Researcher: The binder covers a surface of loops, helices and a bit of strand on the oxalate:formate antiporter.

The target sequence is: MARKQKTADDFIHHLFVHMNDVDHFVIYSGLTLKQFISSVDPIPNLLLLKHCYDDGLFNMHTQFDFISIDEMTKFVKKMDDTEGDLCWVDFAGERDVNQLTALEQAELLYISHKKEPIHSPFFAKLQNRYLYYASENDKLTKVYFRYLNDSEYLISNLFNHLVKEKEGNGSFWRRKSKDTIPTLDPIVLKAYRPFIKEGALLSLYKMEKQNNCYGVEIRTLSDYDYPDEVWDDLDVILKQNYDELIKIT

The starting minibinder, 89 residues long, is: GETIDELIDRAIDAVDKYVEKDGIAFREFVEGVKELKDKLNEDDAKEEVDKLVIIAEELERDPKFDEKARKDARAVKNILFEIEELLNE

Backbone model:
Amino acid sequence: MARKQKTADDFIHHLFVHMNDVDHFVIYSGLTLKQFISSVDPIPNLLLLKHCYDDGLFNMHTQFDFISIDEMTKFVKKMDDTEGDLCWVDFAGERDVNQLTALEQAELLYISHKKEPIHSPFFAKLQNRYLYYASENDKLTKVYFRYLNDSEYLISNLFNHLVKEKEGNGSFWRRKSKDTIPTLDPIVLKAYRPFIKEGALLSLYKMEKQNNCYGVEIRTLSDYDYPDEVWDDLDVILKQNYDELIKIT
Amino acid sequence: GETIDELIDRAIDAVDKYVEKDGIAFREFVEGVKELKDKLNEDDAKEEVDKLVIIAEELERDPKFDEKARKDARAVKNILFEIEELLNE
């Protein structure tokens, strides 16, 4: 009797995550710009350090383009359809950017060219929470977080949005239901940071036997150096037992 | 996870070696980090951490210090951010 095996298509989403909690960054694969922007608290402005977007505003002081909150939806929609690398930092207001010193501007220019800050890419004058770098060729997104707890908040919101989408798309009756949609609390996810620090695949699925119940299977990927290798081997990886299961109820 | 006191000690250990060689600026920074232990229960503890972040940025960008001293000041910025997170919990 053949045992039914999960394949990649049995999951709602696969997310590769690898945290460096010393340098405060996380490498993602399987995360789009739209998913990032919709899964963190609203970002007021983006200073574009590397990009292919041609409808942005221009900051004369730094000579970088920028996106205001009013233009964020248009920018995100366009960038989902556009190929190329993207690098930005957030900022509260253009007055803050205009106070950056020549040395601070040179550091931003270094980041735009080298794709890597030296250590902590956070500027007191900007109070930026993120440095976001997406590489199309490498199929990865590297995000520096001022506050590492924002990384669990991001993942939890991403999965909660996907669960909500699944429940809304599945049935007209579910859109009219007063039942609570299950959610993942970021505090629960924080308990699994040791696996995320090793590099892990997080795989979200709907449990067959229980209404409104979802799971996240966690598989550590210590044998993989690059996210592209993960995607090439995904079905082999999924045949291995998961290391942990998070239930979303 | 590290306590705030352990994070402060790690920050001191990262930069204490520059106090004698790199002069009064690092000495004042290390003293400010040490004094943070006495300020953790005050309403303005986060503001005191933010002042130290600004000082760490000044040290990391000052060309009179060698690259290793500047990198260690920058690394302390991340420790200070971890302290801010714990103060907000």
């Amino acid at each position: 009797m053949a045992r039914k095996q999960k394949t990649a298509d049995d999951f709602i989403h696969h997310l590769f995550v690898h945290m460096n909690d010393v340098d405060h960054f996380v490498i993602y694969s399987g995360l789009t710009l739209k998913q990032f922007i919709s899964s963190v608290d609203p970002i007021p402005n983006l200073l574009l350090l590397k990009h292919c977007y041609d409808d942005g505003l221009f900051n004369m002081h730094t000579q970088f383009d920028f996106i205001s909150i009013d233009e964020m939806t248009k920018f995100v929609k366009k960038m989902d359809d556009t190929e190329g690398d993207l690098c930005w930092v957030d900022f509260a207001g253009e007055r803050d950017v205009n106070q950056l010193t020549a040395l601070e501007q040179a550091e931003l220019l270094y980041i735009s060219h080298k794709k890597e800050p030296i250590h902590s890419p956070f500027f007191a004058k900007l109070q930026n929470r993120y440095l976001y770098y997406a590489s199309e060729n490498d199929k990865l997104t590297k995000v520096y977080f001022r506050y590492l707890n924002d990384s669990e908040y991001l993942i939890s919101n991403l999965f909660n949005h996907l669960v909500k989408e699944k429940e809304g798309n599945g049935s007209f009756w579910r859109r009219k239901s007063k039942d609570t949609i299950p959610t993942l609390d970021p505090i629960v996810l924080k308990a699994y940071r040791p696996f995320i620090k090793e590099g892990a695949l997080l795989s979200l699925y709907k449990m067959e036997k229980q209404n409104n119940c979802y799971g996240v299977e966690i598989r550590t990927l210590s044998d993989y150096d690059y996210p592209d290798e993960v995607w090439d081997d995904l079905d082999v990886i999924l045949k291995q037992n998961y290391d942990e299961l998070i239930k979303i109820t | 996870g590290e306590t705030i006191d352990e994070l402060i000690d790690r920050a001191i250990d990262a930069v204490d070696k520059y106090v004698e060689k790199d002069g009064i600026a690092f000495r004042e920074f290390v003293e400010g980090v040490k004094e943070l232990k006495d300020k953790l229960n005050e309403d303005d503890a986060k503001e005191e951490v933010d002042k130290l972040v600004i000082i760490a940025e000044e040290l990391e960008r000052d060309p009179k210090f060698d690259e290793k001293a500047r990198k260690d000041a920058r690394a302390v910025k991340n420790i200070l951010f971890e302290i801010e997170e714990l103060l907000n919990e």

Modeller: Its third and fourth helices face that surface. The structures and binding effects here, however plausible, are computed rather than measured.

Researcher: What is the impact of the binder swaps Phe81Val + Glu85Val?

Modeller: Predicted binding falls sharply. On helix 4, Phe81 lies against target Phe122 and Arg146, while Glu85 touches target Tyr147 and hydrogen-bonds to the backbone of Asn149. Valines offer neither a ring nor a polar tip, but the candidate has no reliable pose, and either swap could be responsible.

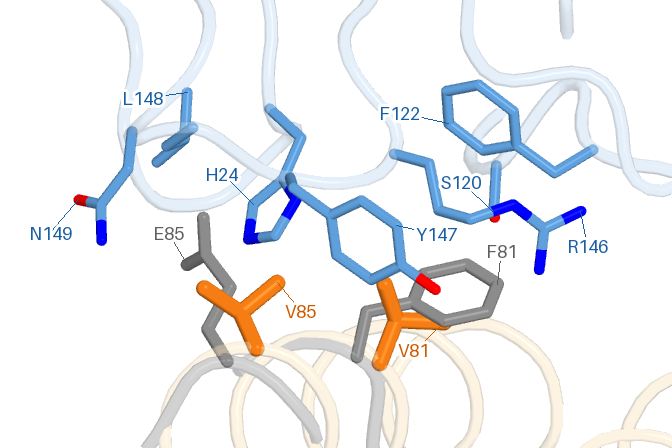
Phe81Val + Glu85Val overlaid on the earlier pose, with old side chains gray, new ones orange, and target residues including Phe122, Arg146, Tyr147 and Asn149 blue. Dashes in these pictures mark polar contacts in a single prediction; only those that persist from model to model count as bonds in the text.

Researcher: So if I introduce only Phe81Gln, does binding go down?

Modeller: Yes, it drops steeply in the prediction, with no dependable placement. Polar glutamine probably cannot replace a broad aromatic face against target Phe122 and Arg146.

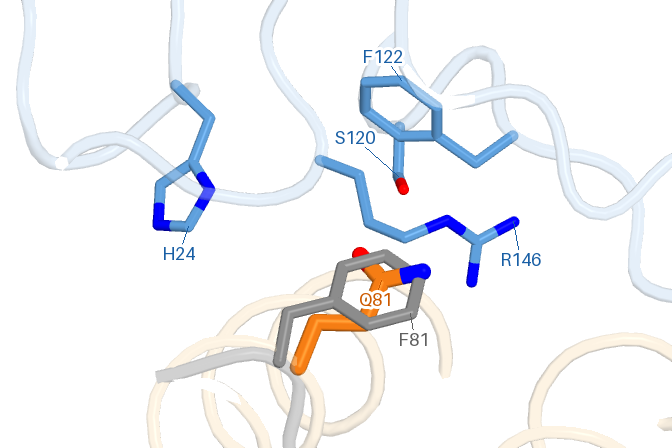
Phe81Gln overlaid on the earlier pose, near target Phe122 and Arg146.

Researcher: Is binding lost with Glu57Phe + Glu82Ile?

Modeller: Yes, modelled binding declines greatly. Glu57, on helix 3, hydrogen-bonds to the backbone of target Ala124, and Glu82, on helix 4, to target His24. Neither new side chain can form such bonds, though an uncertain pose leaves the cause open.

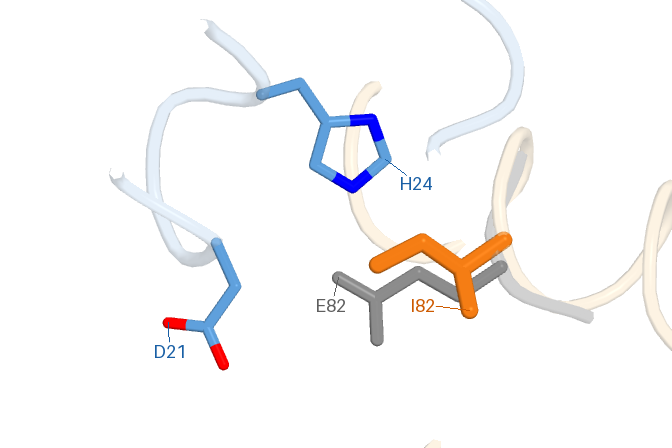
Glu82Ile overlaid on the earlier pose, near target Asp21 and His24.

Researcher: Does Arg61Lys + Glu84Val weaken binding?

Modeller: Yes, severely, by prediction. Arg61, on helix 3, forms salt bridges with target Glu104 and Glu107, and Glu84, on helix 4, hydrogen-bonds to target Tyr147. Lysine keeps the charge with less reach, and valine lacks a polar tip. No trustworthy pose emerges, and their effects cannot be separated.

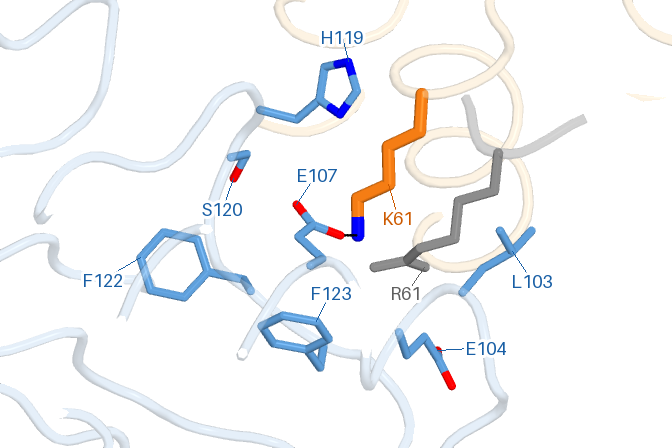
Arg61Lys near target Leu103, Glu104, Glu107 and Phe123.

Researcher: If the starting design acquires Glu57Trp + Lys71Asn, which way would binding move?

Modeller: Far downward, the prediction says. Lys71, on helix 4, has no lasting target contact. Tryptophan removes a like charge beside target Glu104, but it may fit poorly where Glu57 meets target Phe123 and Ala124. With paired swaps and no settled pose, that is only a guess.

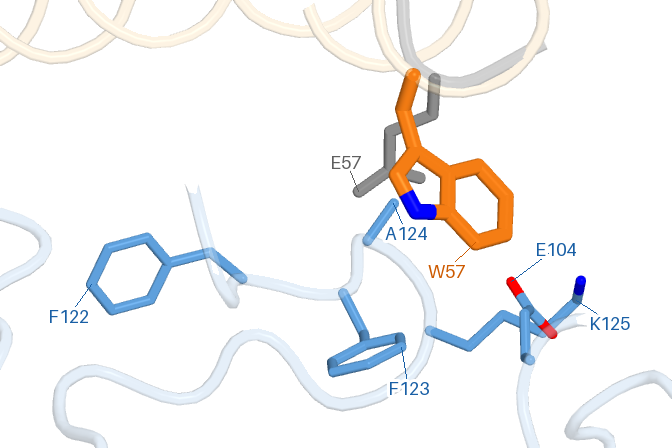
Glu57Trp overlaid on the earlier pose, near target Glu104, Phe123 and Ala124.

Researcher: How does Ile54Val + Ala75Ile affect binding strength?

Modeller: Predicted strength increases, and both swaps carry forward. Position 54, on helix 3, only grazes target Ala124 with either side chain. On helix 4, Ala75 has no steady partner, whereas isoleucine reaches target Val22. Binder Glu84 also settles against target Tyr147. The new hydrophobic contact with Val22 is a plausible reason, although neither swap is tested alone.

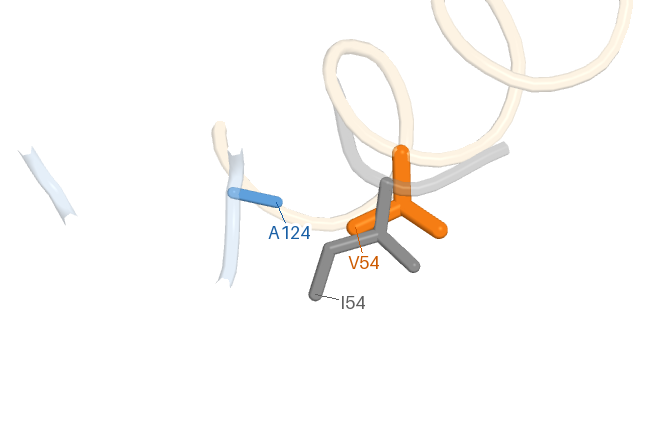
Ile54Val near target Ala124.

Researcher: So if I add Asn78Phe, does binding go down?

Modeller: No, it is expected to hold about steady. Asn78, on helix 4, hydrogen-bonds to the backbone of target Val22 and touches His24. Phenylalanine gives up that bond but rests against target Asp23, His24, Pro121 and Phe122, so wider packing may offset the loss. The swap is not kept.

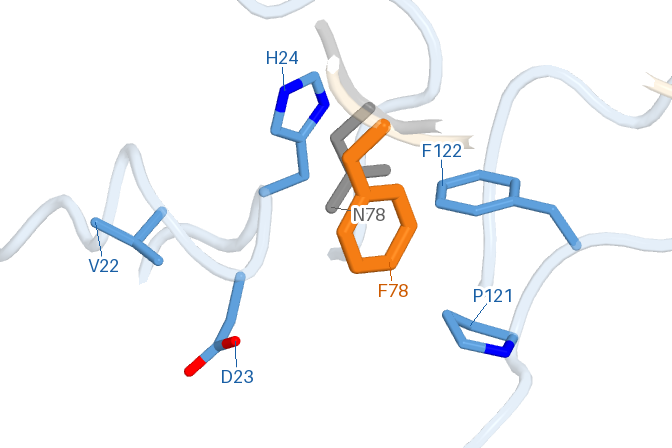
Asn78Phe near target Val22, Asp23, His24, Pro121 and Phe122.

Researcher: Is binding lost with Glu85Leu?

Modeller: Yes, computed binding declines heavily, and the placement becomes doubtful. In the best design so far, Glu85 touches target Tyr147 and hydrogen-bonds to Asn149, close to negatively charged Asp150. Losing the polar tip seems to cost more than relieving that repulsion gains.

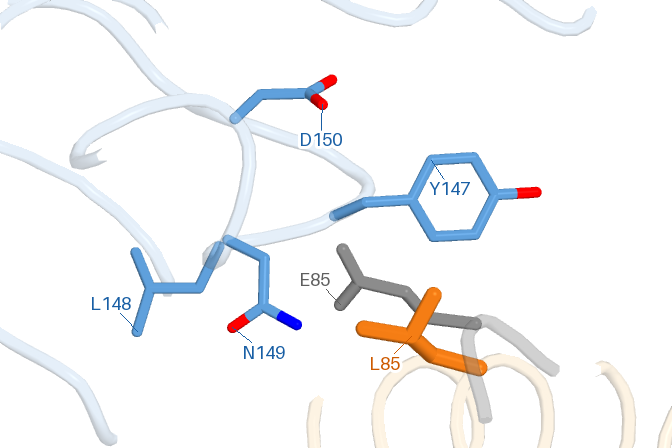
Glu85Leu near target Tyr147, Asn149 and Asp150.

Researcher: Does Arg61His + Glu85Phe weaken binding?

Modeller: Yes, the predicted loss is large. Short, mostly neutral histidine is unlikely to keep arginine's salt bridges with target Glu104 and Glu107, and phenylalanine cannot replace the hydrogen bond to target Asn149. Either could matter, and the new contacts are unresolved.

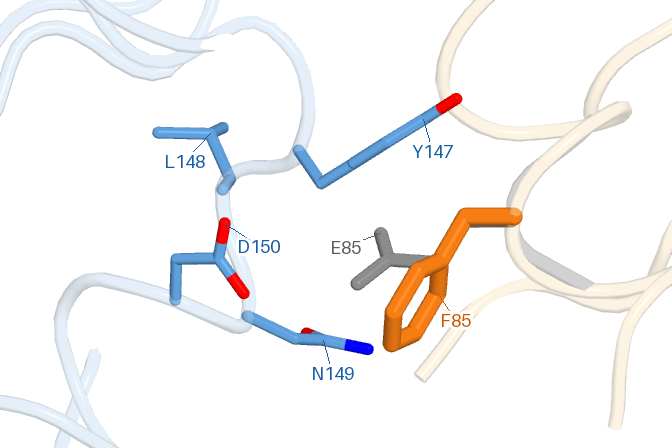
Glu85Phe overlaid on the earlier pose, near target Tyr147, Asn149 and Asp150.

Researcher: Suppose the best design so far acquires Asn78Tyr + Glu82Thr. Which way would binding move?

Modeller: A long way down in the model, with no credible pose. The original side chains hydrogen-bond to the target at the Val22 backbone and at His24. Since binder position 78 tolerates phenylalanine, suspicion falls on threonine or on tyrosine's extra hydroxyl, but this candidate cannot distinguish them.

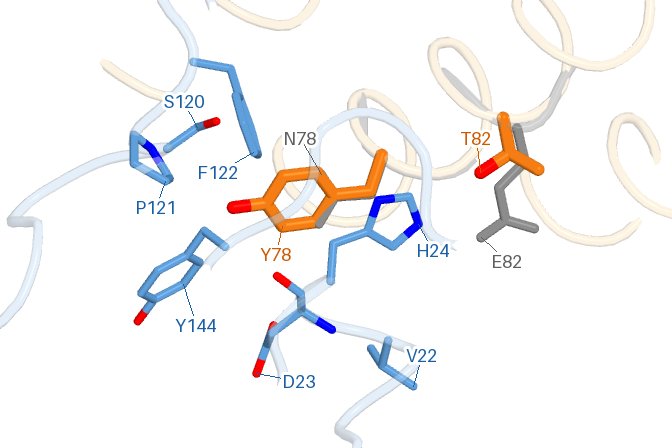
Asn78Tyr + Glu82Thr overlaid on the earlier pose, near target Val22, His24 and Phe122.

Researcher: What is the impact of Glu85Arg?

Modeller: Predicted binding decreases greatly, and the pose is uncertain. A positive charge looks attractive beside target Asp150, yet arginine fares poorly, as leucine does. This suggests that glutamate's fit and hydrogen bonding at target Asn149 matter more than the neighbouring charge.

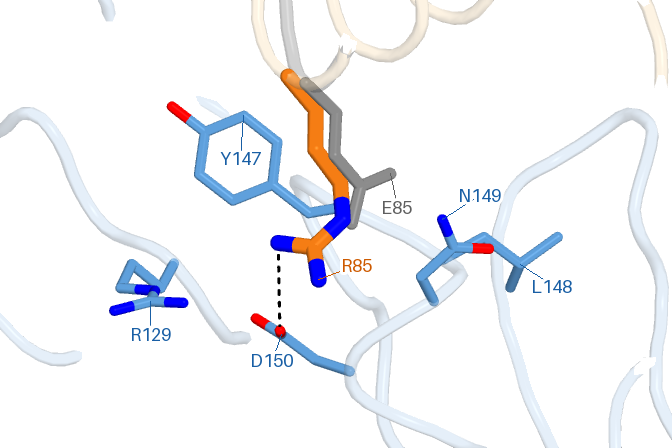
Glu85Arg near target Arg129, Tyr147, Asn149 and Asp150.

Researcher: If I introduce Arg61Gln, does binding go down?

Modeller: Yes, modelled binding drops sharply, without a reliable placement. Arginine lies against target Leu103 and Glu104 and pairs its charge with Glu104 and Glu107. Shorter, neutral glutamine probably suits that acidic patch less well.

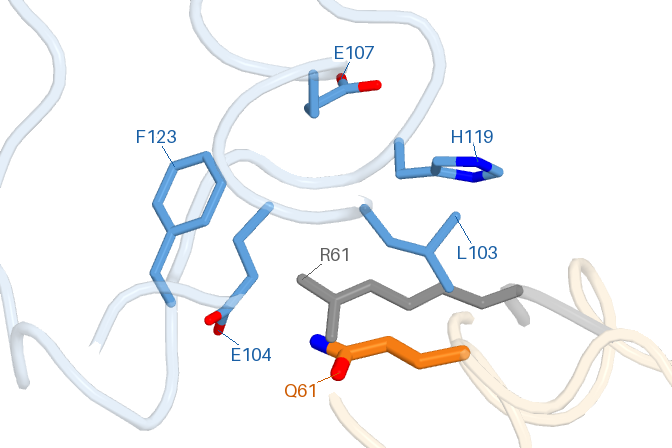
Arg61Gln near target Leu103, Glu104 and Glu107.

Researcher: Is binding lost with Gly1Met?

Modeller: No, a gain is predicted, and the swap is kept. Neither residue, in the loop that begins the binder, holds any target contact. Elsewhere, binder Glu57 gains packing against target Phe123 and Ala124, while binder Glu60 leaves target His119 and moves its hydrogen bond from the backbone of Ser120 to its side chain. These indirect shifts do not clearly explain the gain.

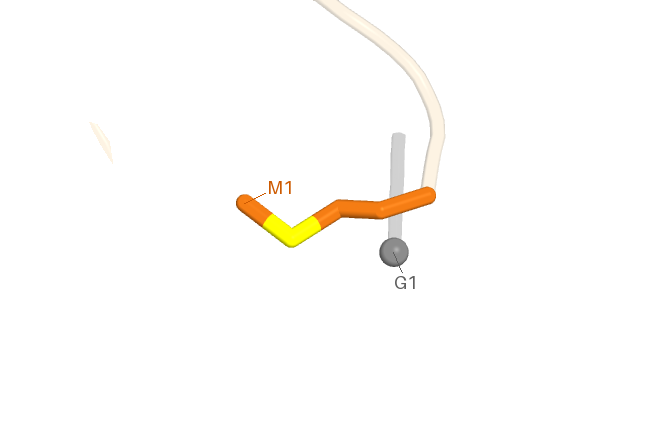
Gly1Met, with no target residue close enough to be drawn.

Researcher: Does Phe81Val, added by itself, weaken binding?

Modeller: Yes, greatly, according to the prediction, and no firm pose remains. Here the ring contacts target Phe122, Arg146 and Tyr147. Valine is also hydrophobic, so this position probably needs the ring's size and shape too.

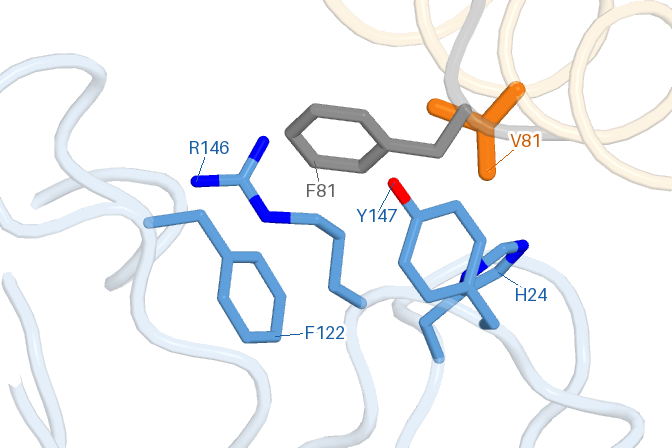
Phe81Val near target Phe122, Arg146 and Tyr147.

Researcher: If the best design so far acquires Ile4Leu, where would binding go?

Modeller: Steeply downward, as computed. Neither side chain on helix 1 has a steady target partner, yet binder Arg74 loses contact with target His119, and binder Glu85 loses its bond to the backbone of target Asn149. Altered packing within the binder is possible, but the contacts do not establish a cause.

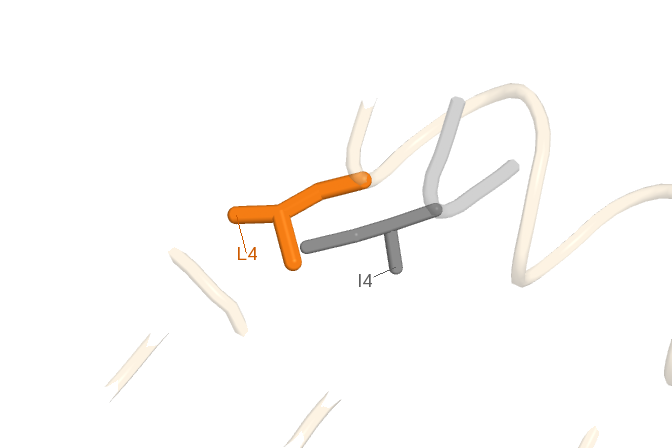
Ile4Leu, with no target residue close enough to be drawn.

Researcher: What does Glu82Asp do to binding strength?

Modeller: Predicted strength increases, and the swap carries forward. Aspartate keeps the hydrogen bond to target His24 without glutamate's packing there, and binder Phe81 stops touching target Tyr147. A shorter acid may make the same bond with less flexibility to surrender.

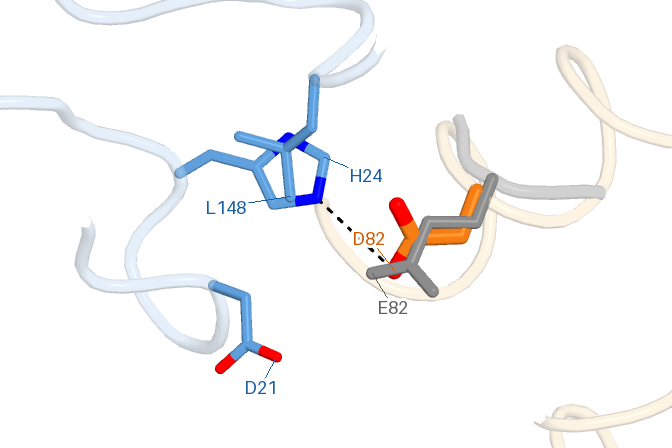
Glu82Asp near target Asp21, His24 and Leu148.

Researcher: So if I introduce Glu60Leu, does binding go down?

Modeller: Yes, the expected drop is large. Glu60, on helix 3, hydrogen-bonds to target Ser120. Leucine instead leans on target His119 and bonds to it through its own backbone. Binder Arg61 gains a salt bridge with target Glu107 but loses its bond to Ser120. Also gone are binder Glu84's salt bridge with target Arg146 and binder Glu85's bond to the side chain of target Asn149. The new contacts apparently cannot repay the disturbed polar network.

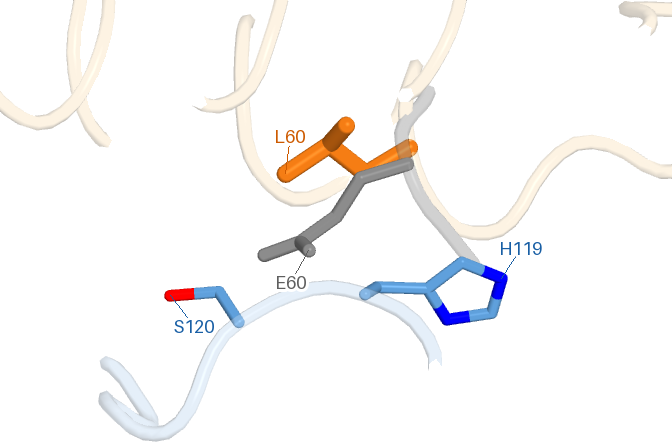
Glu60Leu near target His119 and Ser120.

Researcher: Is binding lost with Phe81Gln in the best design so far?

Modeller: Yes, predicted binding declines sharply and the pose is unreliable, as it is with this swap in the starting design. The retained swaps do not appear to compensate for removing the ring from target Phe122 and Arg146.

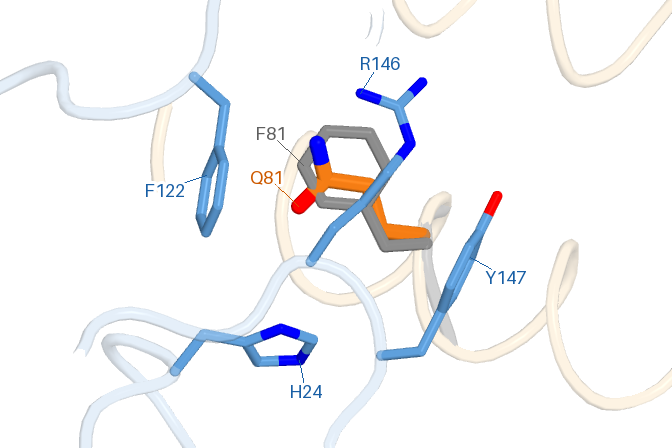
Phe81Gln overlaid on the earlier pose, near target Phe122, Arg146 and Tyr147.

Researcher: Which candidate ranks highest overall?

Modeller: The one carrying Gly1Met + Ile54Val + Ala75Ile + Glu82Asp. Its predicted binding is far better than the starting design's, and its interface is modelled with confidence.

Its sequence is: METIDELIDRAIDAVDKYVEKDGIAFREFVEGVKELKDKLNEDDAKEEVDKLVVIAEELERDPKFDEKARKDARIVKNILFDIEELLNE

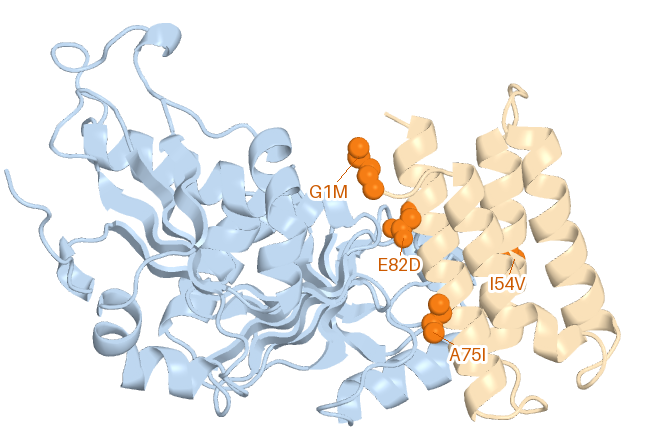
The final complex, with the target pale blue, the binder pale orange, and side chains that differ from the start as orange spheres.

Researcher: What does this target want from a binder?

Modeller: On helix 4, the predictions favor phenylalanine at 81 against target Phe122 and Arg146, a short acid at 82 for target His24, and glutamate at 85 for target Asn149. Isoleucine at 75 against target Val22 and glutamate at 84 beside target Arg146 and Tyr147 also look useful, though that evidence comes from paired swaps. Position 78 accepts asparagine or phenylalanine.

On helix 3, they favor glutamate at 60 and arginine at 61. Both hydrogen-bond to target Ser120 in the final design, where the arginine also meets target Phe123 and the Phe122 backbone without its earlier salt bridges, so its value probably goes beyond charge.

The predictions argue against valine or glutamine at binder position 81, leucine or arginine at 85, leucine at 60, glutamine at 61 and, less certainly, bulky aromatics at 57. Away from the interface, they prefer methionine at 1 and isoleucine over leucine at 4, so even a conservative swap with no target contact deserves caution.